# Side-chain substitutions in a minibinder directed at VapC

The target was VapC, a bacterial ribonuclease of toxin–antitoxin systems. The site comprised several helices and the adjoining strands and loops, where aromatic and aliphatic side chains lay among many charged ones. All structures and binding effects described here were computed, and however plausible, none was measured.

Target sequence: MTRVFLDTNLFIPARFDAAPAHALARAALNRAERSGEVLRISRQVMREYLAAATRPQAWSAPLPMSRALADLSWMGEAFEVLEDGPHVMDVLARLCGGIPVGGKEVHDANIAATMMAYGERRLLTFNVRDFRRFAAHIEVLDPADVA

Starting 94-residue binder: MEERYRELRRRFDDLLERSDDPDLRRKLLRTRKIADKLMDHYLENGPDSTDFEGPGFGPGADALESSPEPTIEDIMSFYFEIEDDLLSHLEAAQ

Predicted structure:
């Protein structure tokens, strides 16, 4: 069974019909749901979604908090949610010690560390360039190539 | 709607009985749980209800793009299309 980890920046354009990547994000999610792939996220992805969906966007007003929380409830039901525990922190520390990262890049490193801790190898994200530095550990999938 | 739900449920249950793959089993159980939740709302509130806050990423979003005020039946129709495709894919792989 093929498994795919979904990054936060897939869900934001999928949620907002005015987003430039809306149709592409929707197509990628729909294909993954229909093709039998096992879809995984993490607590970090859920928290990042909540923050991003309730923040003003260039192309849309933010969601009311109640709606964003309903979306999180759906995410927890629809996807397997990987926990952010001490083992993930240990992997993060090793990863950051071996690859130059800093500041907000640590959040991307924590996505990769979570995947490594749970043996997930395939990441679906629009941020292909930002995750290229982790290519020794994860395969980065572009939504344009899988939709 | 109820007949389609029952047919899809039988196909899910059949795949679950045959599957040894833990990842496949978890996906099937999650998908069935979602379908059950939608059917419960349908039975409680009727097919024409518009008071369901559906998923922002899945059938609810697809239904909203097709209708300004999607009913629970509209949302379920999109979800059942997804389920049918998933089941067909998995059945072909058996």
């Amino acid at each position: 069974m093929t498994r795919v980890f979904l990054d936060t920046n897939l869900f934001i354009p999928a949620r907002f019909d005015a987003a430039p990547a809306h149709a592409l994000a929707r197509a990628a999610l729909n294909r993954a749901e229909r093709s039998g792939e096992v879809l995984r996220i993490s607590r970090q992805v859920m928290r990042e979604y909540l923050a991003a969906a309730t923040r003003p966007q260039a192309w849309s007003a933010p969601l009311p908090m109640s709606r964003a929380l309903a979306d999180l409830s759906w995410m927890g039901e629809a996807f397997e949610v990987l926990e952010d525990g001490p083992h993930v922190m240990d992997v993060l520390a090793r990863l950051c010690g071996g690859i130059p990262v800093g500041g907000k890049e640590v959040h991307d490193a924590n996505i990769a560390a979570t995947m490594m801790a749970y043996g997930e190898r395939r990441l679906l994200t629009f941020n292909v360039r930002d995750f290229r530095r982790f290519a020794a550990h994860i395969e980065v999938l572009d939504p344009a190539d899988v939709a | 709607m109820e007949e389609r739900y029952r047919e899809l449920r039988r196909r899910f249950d059949d795949l679950l009985e045959r599957s040894d793959d833990p990842d496949l089993r978890r996906k099937l159980l999650r998908t069935r749980k979602i379908a059950d939740k939608l059917m419960d709302h349908y039975l409680e509130n009727g097919p024409d209800s518009t008071d369901f806050e559906g998923p922002g990423f899945g059938p609810g979003a697809d239904a909203l793009e097709s209708s300004p005020e999607p009913t629970i039946e509209d949302i379920m129709s999109f979800y059942f299309e997804i389920e049918d495709d998933l089941l067909s894919h998995l059945e072909a792989a058996q």

The binder engaged the site through its second, third and fourth helices and a loop. Each mutant was built on, and compared with, the best design so far, termed the incumbent. All substitutions were in the binder.

## 1. K27L

Lys27, in helix 2, lay against target Gly36 and Glu37, hydrogen-bonding to the latter's backbone. With K27L, predicted affinity worsened sharply. No reliable pose emerged; leucine could not supply that bond, which may have mattered in this background.

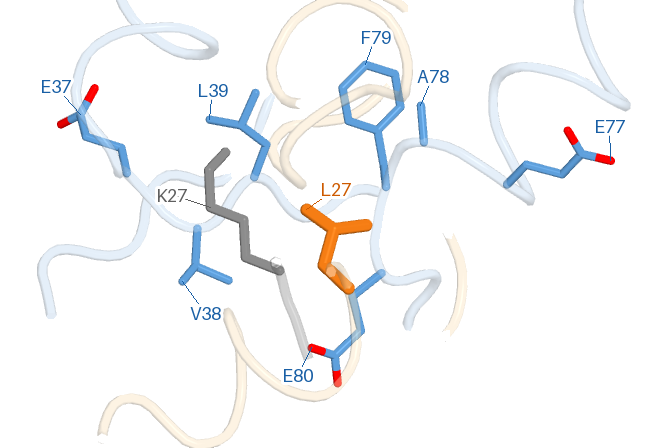
K27L (old side chain gray, new orange) overlaid on the incumbent's pose, with target residues including Glu37 and Val38 in blue. The close-ups each come from a single predicted structure, whose polar contacts are dashed; the text counts only contacts that most of the models share.

## 2. E65D/H89N

Glu65, in helix 3, hydrogen-bonded to target His22, and His89, in helix 4, to the backbone of target Ser35. The net prediction for E65D/H89N was much poorer binding. The complex could not be modelled confidently, and neither shortened side chain could be singled out.

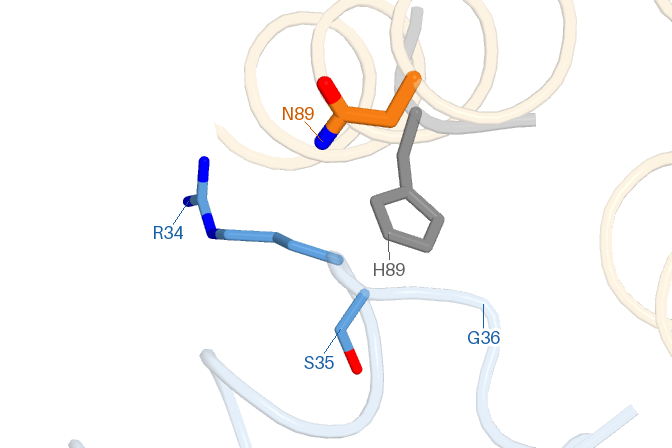
H89N overlaid on the incumbent's pose, beside target Arg34, Ser35 and Gly36.

## 3. I82F/H89N

In helix 4, Ile82 rested on target Glu33 and Arg34, and His89 on target Ser35. Carrying I82F/H89N, the binder was predicted to bind better, and became the incumbent. Phe82 kept both partners, while Asn89 bonded to the Arg34 backbone. An aromatic ring plausibly covered the aliphatic stems of these charged residues well, although the substitutions shared the credit.

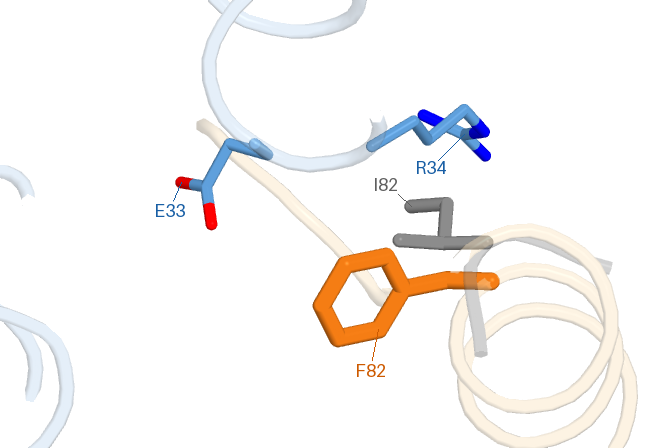
I82F beside target Glu33 and Arg34.

## 4. D62E

Asp62, in helix 3, formed a salt bridge with target Arg26. Following D62E, computed affinity increased, and the substitution was retained. Glu62 paired with target Arg34 instead, presumably aided by the reach of its extra methylene.

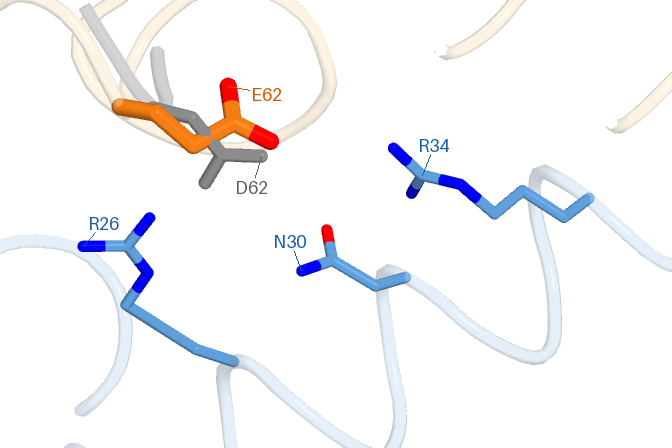
D62E with target Arg26, Asn30 and Arg34.

## 5. L24K

Leu24, in helix 2, contacted target Met1. For L24K, predicted binding was far lower, and no dependable pose was found. Placing a charge beside methionine may have been costly in this background, but no contacts were available to confirm it.

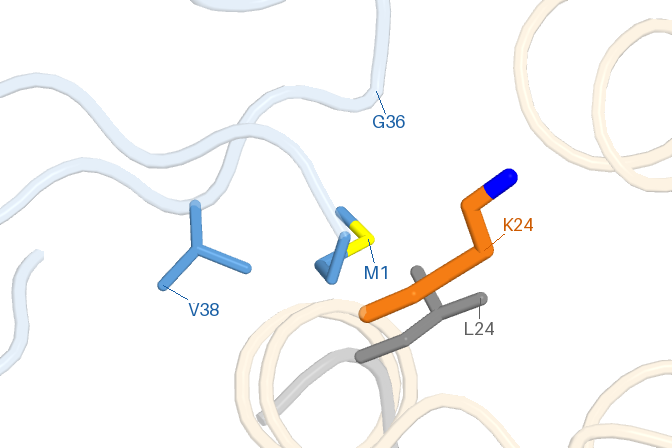
L24K overlaid on the incumbent's pose, near target Met1, Gly36 and Val38.

## 6. E65D/E83I

Glu65 by now formed a salt bridge with target Arg26, whereas Glu83, in helix 4, had no persistent partner on the target. With E65D/E83I, predicted affinity improved, and both were carried forward. Asp65 preserved the bridge, Ile83 made no steady target contact, and binder Tyr79 gained one with target Trp74. The benefit may have been indirect. Both halves of mutant 2 now belonged to the incumbent, showing how much background mattered.

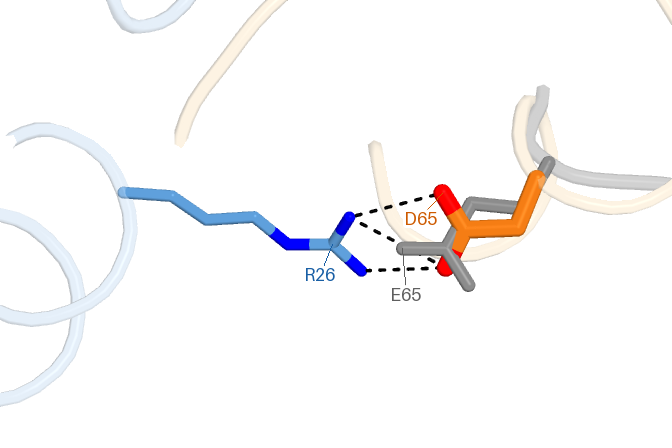
E65D beside target Arg26.

## 7. P55N/L86N

Pro55, in the loop, lay on target Trp74, and Leu86, in helix 4, grazed target Glu33, Arg34 and Gly36. The prediction for P55N/L86N came to much poorer binding, without a credible pose. Lost loop rigidity or lost nonpolar packing could have been responsible.

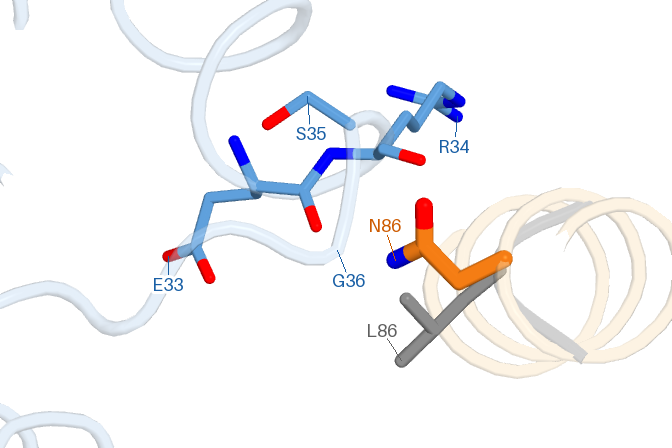
L86N overlaid on the incumbent's pose, near target Glu33, Arg34, Ser35 and Gly36.

## 8. L24K/T31K

Leu24 still touched target Met1; Thr31, also in helix 2, had no lasting target contact. Carrying L24K/T31K, the binder was expected to bind much like the incumbent, which stayed. Lys24 kept the Met1 contact, and Lys31 reached target Glu33 with a salt bridge and the Ala78 backbone with a hydrogen bond. These polar additions brought no net gain, perhaps being offset by desolvation.

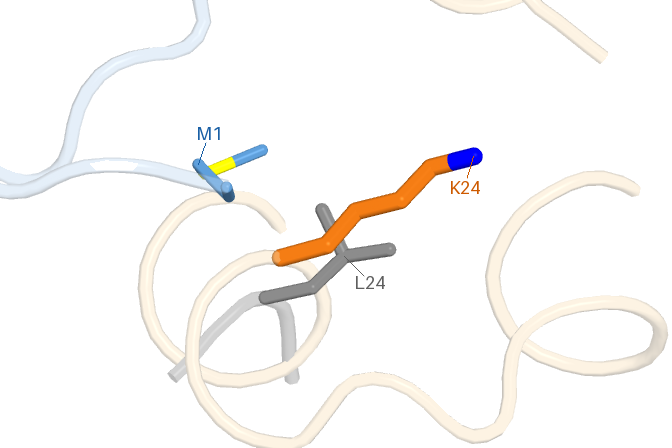
L24K beside target Met1.

## 9. L24K/K27L

Leu24 contacted target Met1, and Lys27 target Gly36 and Glu37. Following L24K/K27L, computed affinity was roughly maintained, and the pair was not adopted. Lys24 still met Met1, while Leu27 retained only Gly36. Each substitution had been severely damaging alone in an earlier background, so the incumbent had possibly become more tolerant.

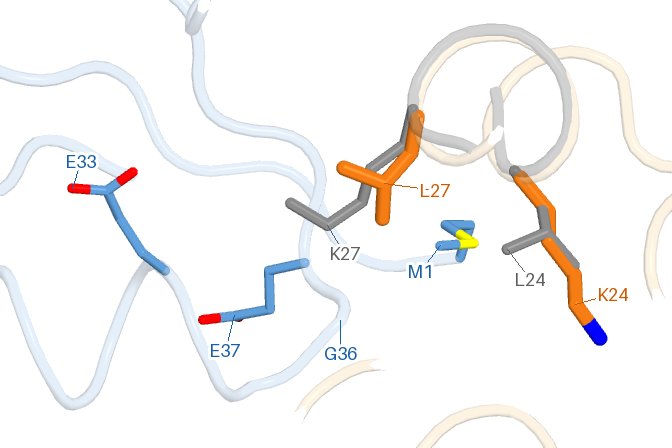
L24K and K27L with target Met1, Glu33, Gly36 and Glu37.

## 10. L24K/D85V

Leu24, beside target Met1, was replaced together with Asp85, which packed against target Arg34 from helix 4 and formed a salt bridge with it. For L24K/D85V, predicted binding was about steady, leaving the incumbent in place. Lys24 and Val85 kept the packing, and binder Lys27 gained a bridge to target Glu33. The lost Asp85 bridge seemed dispensable or compensated.

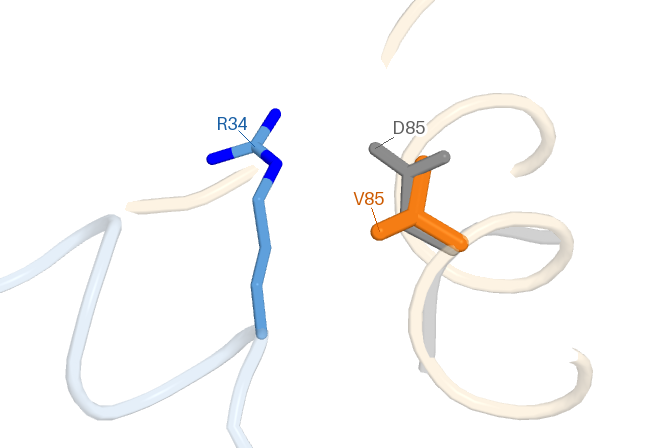
D85V beside target Arg34.

## 11. F57W/F82Y

Phe57, in the loop, occupied a pocket of target Phe11, Ala14, Arg15, Leu29, Tyr49, Asp71 and Met75; Phe82 rested on target Glu33 and Arg34. With F57W/F82Y, predicted affinity worsened. Trp57 exchanged Ala14 for target Phe79, and Tyr82 hydrogen-bonded to Glu33, but binder Asp85 lost its packing on Arg34 and Asn89 its backbone bond. Either enlarged side chain may have shifted the fit.

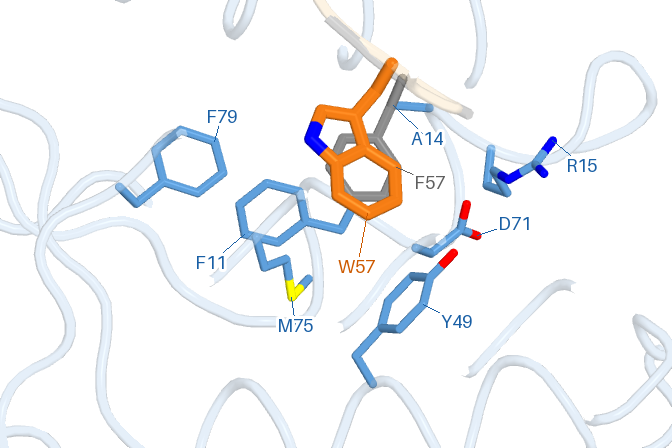
F57W among target residues including Phe11, Tyr49, Met75 and Phe79.

## 12. F78Y

Phe78, in helix 4, made no sustained target contact. In sum, F78Y left predicted binding essentially unaffected and was not kept. Tyr78 also lacked a target partner, so its hydroxyl apparently had little to offer.

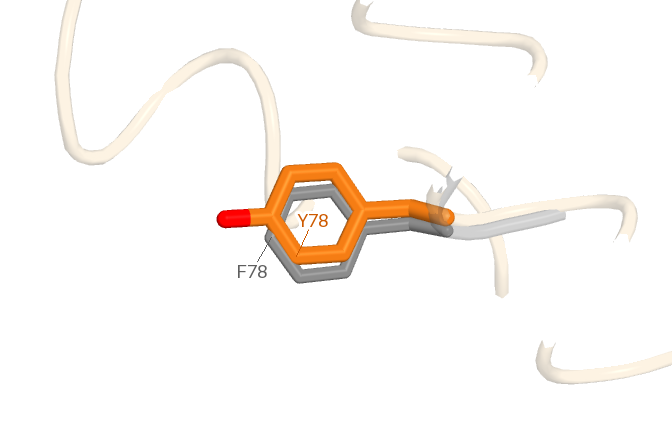
F78Y, with no target residue close enough to be drawn.

## 13. F52V/G58Y

In the loop, Phe52 lay against target Trp74, and Gly58 brushed target Leu29 and Asn30. Carrying F52V/G58Y, the binder was predicted to bind far worse than the incumbent. Val52 lost Trp74, as did binder Tyr79, while Tyr58 only skimmed Asn30. Uncovering the tryptophan and disturbing the loop were both plausible causes.

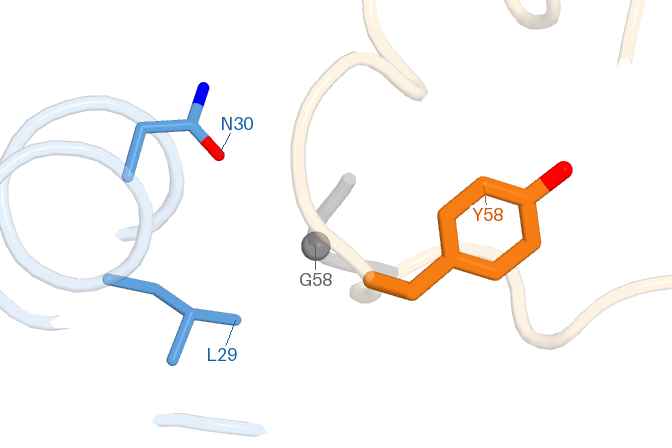
G58Y near target Leu29 and Asn30.

## 14. K37P/E62N

Lys37, in helix 2, formed a salt bridge with target Glu77; Glu62 now only lightly touched target Arg26, Asn30 and Arg34. Following K37P/E62N, computed affinity decreased steeply. Asn62 hydrogen-bonded to target Arg26 and Asn30, but Pro37 had no steady partner. Binder Asp23 lost its bridge to target Arg3, and binder Arg30 its packing on target Glu77 and Ala78. Proline may have distorted the helix, though it was not tested alone.

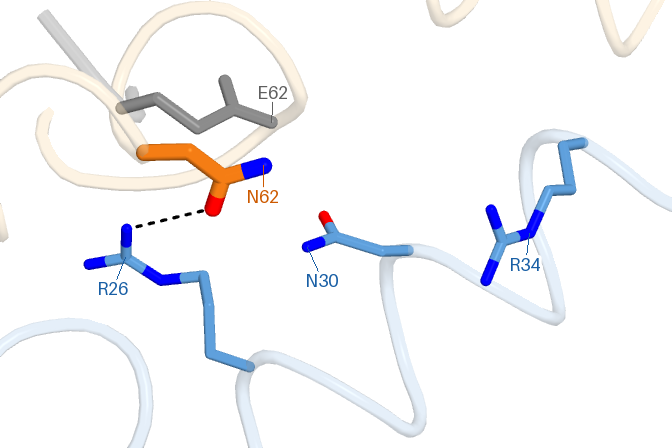
E62N with target Arg26, Asn30 and Arg34.

## 15. N89K

Asn89 hydrogen-bonded to the backbone of target Arg34. For N89K, predicted binding was nearly level, and asparagine was retained. Lys89 rested on target Ser35 instead, suggesting that the bond was not essential.

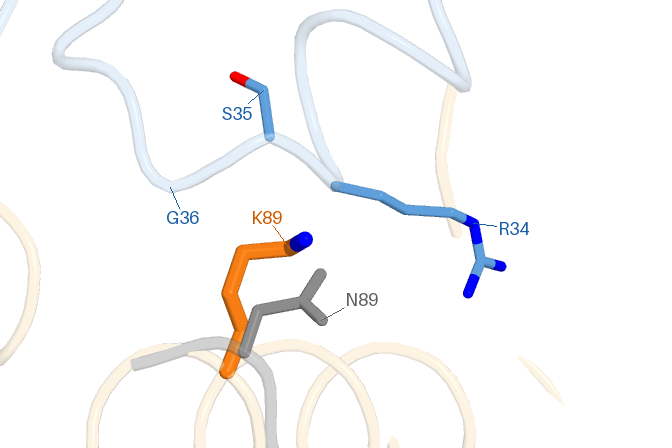
N89K beside target Arg34, Ser35 and Gly36.

## 16. G58Y

Gly58, next to the pocket-filling Phe57, made slight contact with target Leu29 and Asn30. With G58Y alone, predicted affinity worsened. Tyr58 packed against target Asn30 and Arg34, hydrogen-bonding to the latter, but Phe57 lost target Arg15 and Leu29 while gaining Phe79. Glycine probably let the loop seat its phenylalanine. The larger decline of mutant 13 implied an additional cost from F52V.

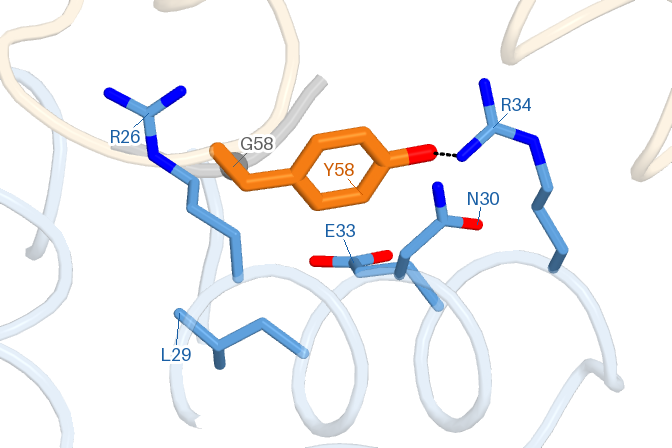
G58Y with target Arg26, Leu29, Asn30, Glu33 and Arg34.

## The final design and what the target favored

Mutant 6 was the best overall. It carried D62E/E65D/I82F/E83I/H89N and was predicted to bind far better than the starting design, with a confidently modelled interface.

Final sequence: MEERYRELRRRFDDLLERSDDPDLRRKLLRTRKIADKLMDHYLENGPDSTDFEGPGFGPGAEALDSSPEPTIEDIMSFYFEFIDDLLSNLEAAQ

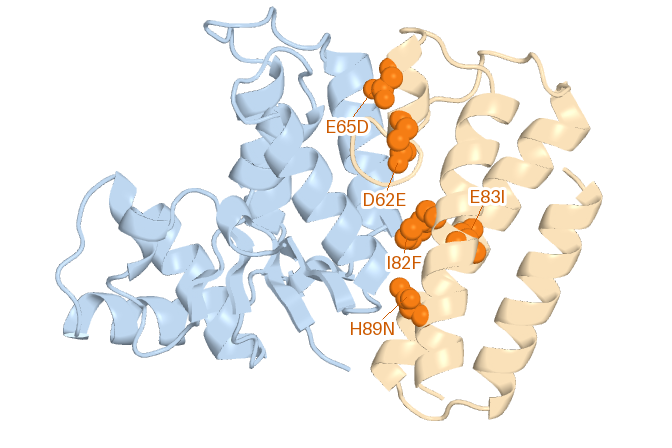
The final complex, with the target pale blue, the binder pale orange and side chains differing from the start as orange spheres.

The predictions favored a nonpolar core, with binder Phe57 in the pocket around target Phe11, Tyr49 and Met75, glycine following it, and binder Ile34, Phe52, Pro55 and Tyr79 covering target Trp74. Phenylalanine at binder position 82 suited target Glu33 and Arg34.

Complementary charges surrounded this core. Binder Asp23, Glu53 and Asp65 met target Arg3, Arg67 and Arg26, respectively, and glutamate was preferred to aspartate at position 62. Binder Arg26 and Lys37 met target Glu80 and Glu77, while binder Arg30 bonded to the backbone of target Gly76, Glu77 and Phe79, although several of these residues were never varied.

Binder positions 78, 85 and 89 tolerated the late substitutions tried, whereas 24 and 27 did so only in some backgrounds. The predictions argued against bulk at position 58 and, from paired substitutions only, against enlarging the aromatics at 57 and 82, trimming Phe52, making 55 and 86 polar, or placing proline in helix 2.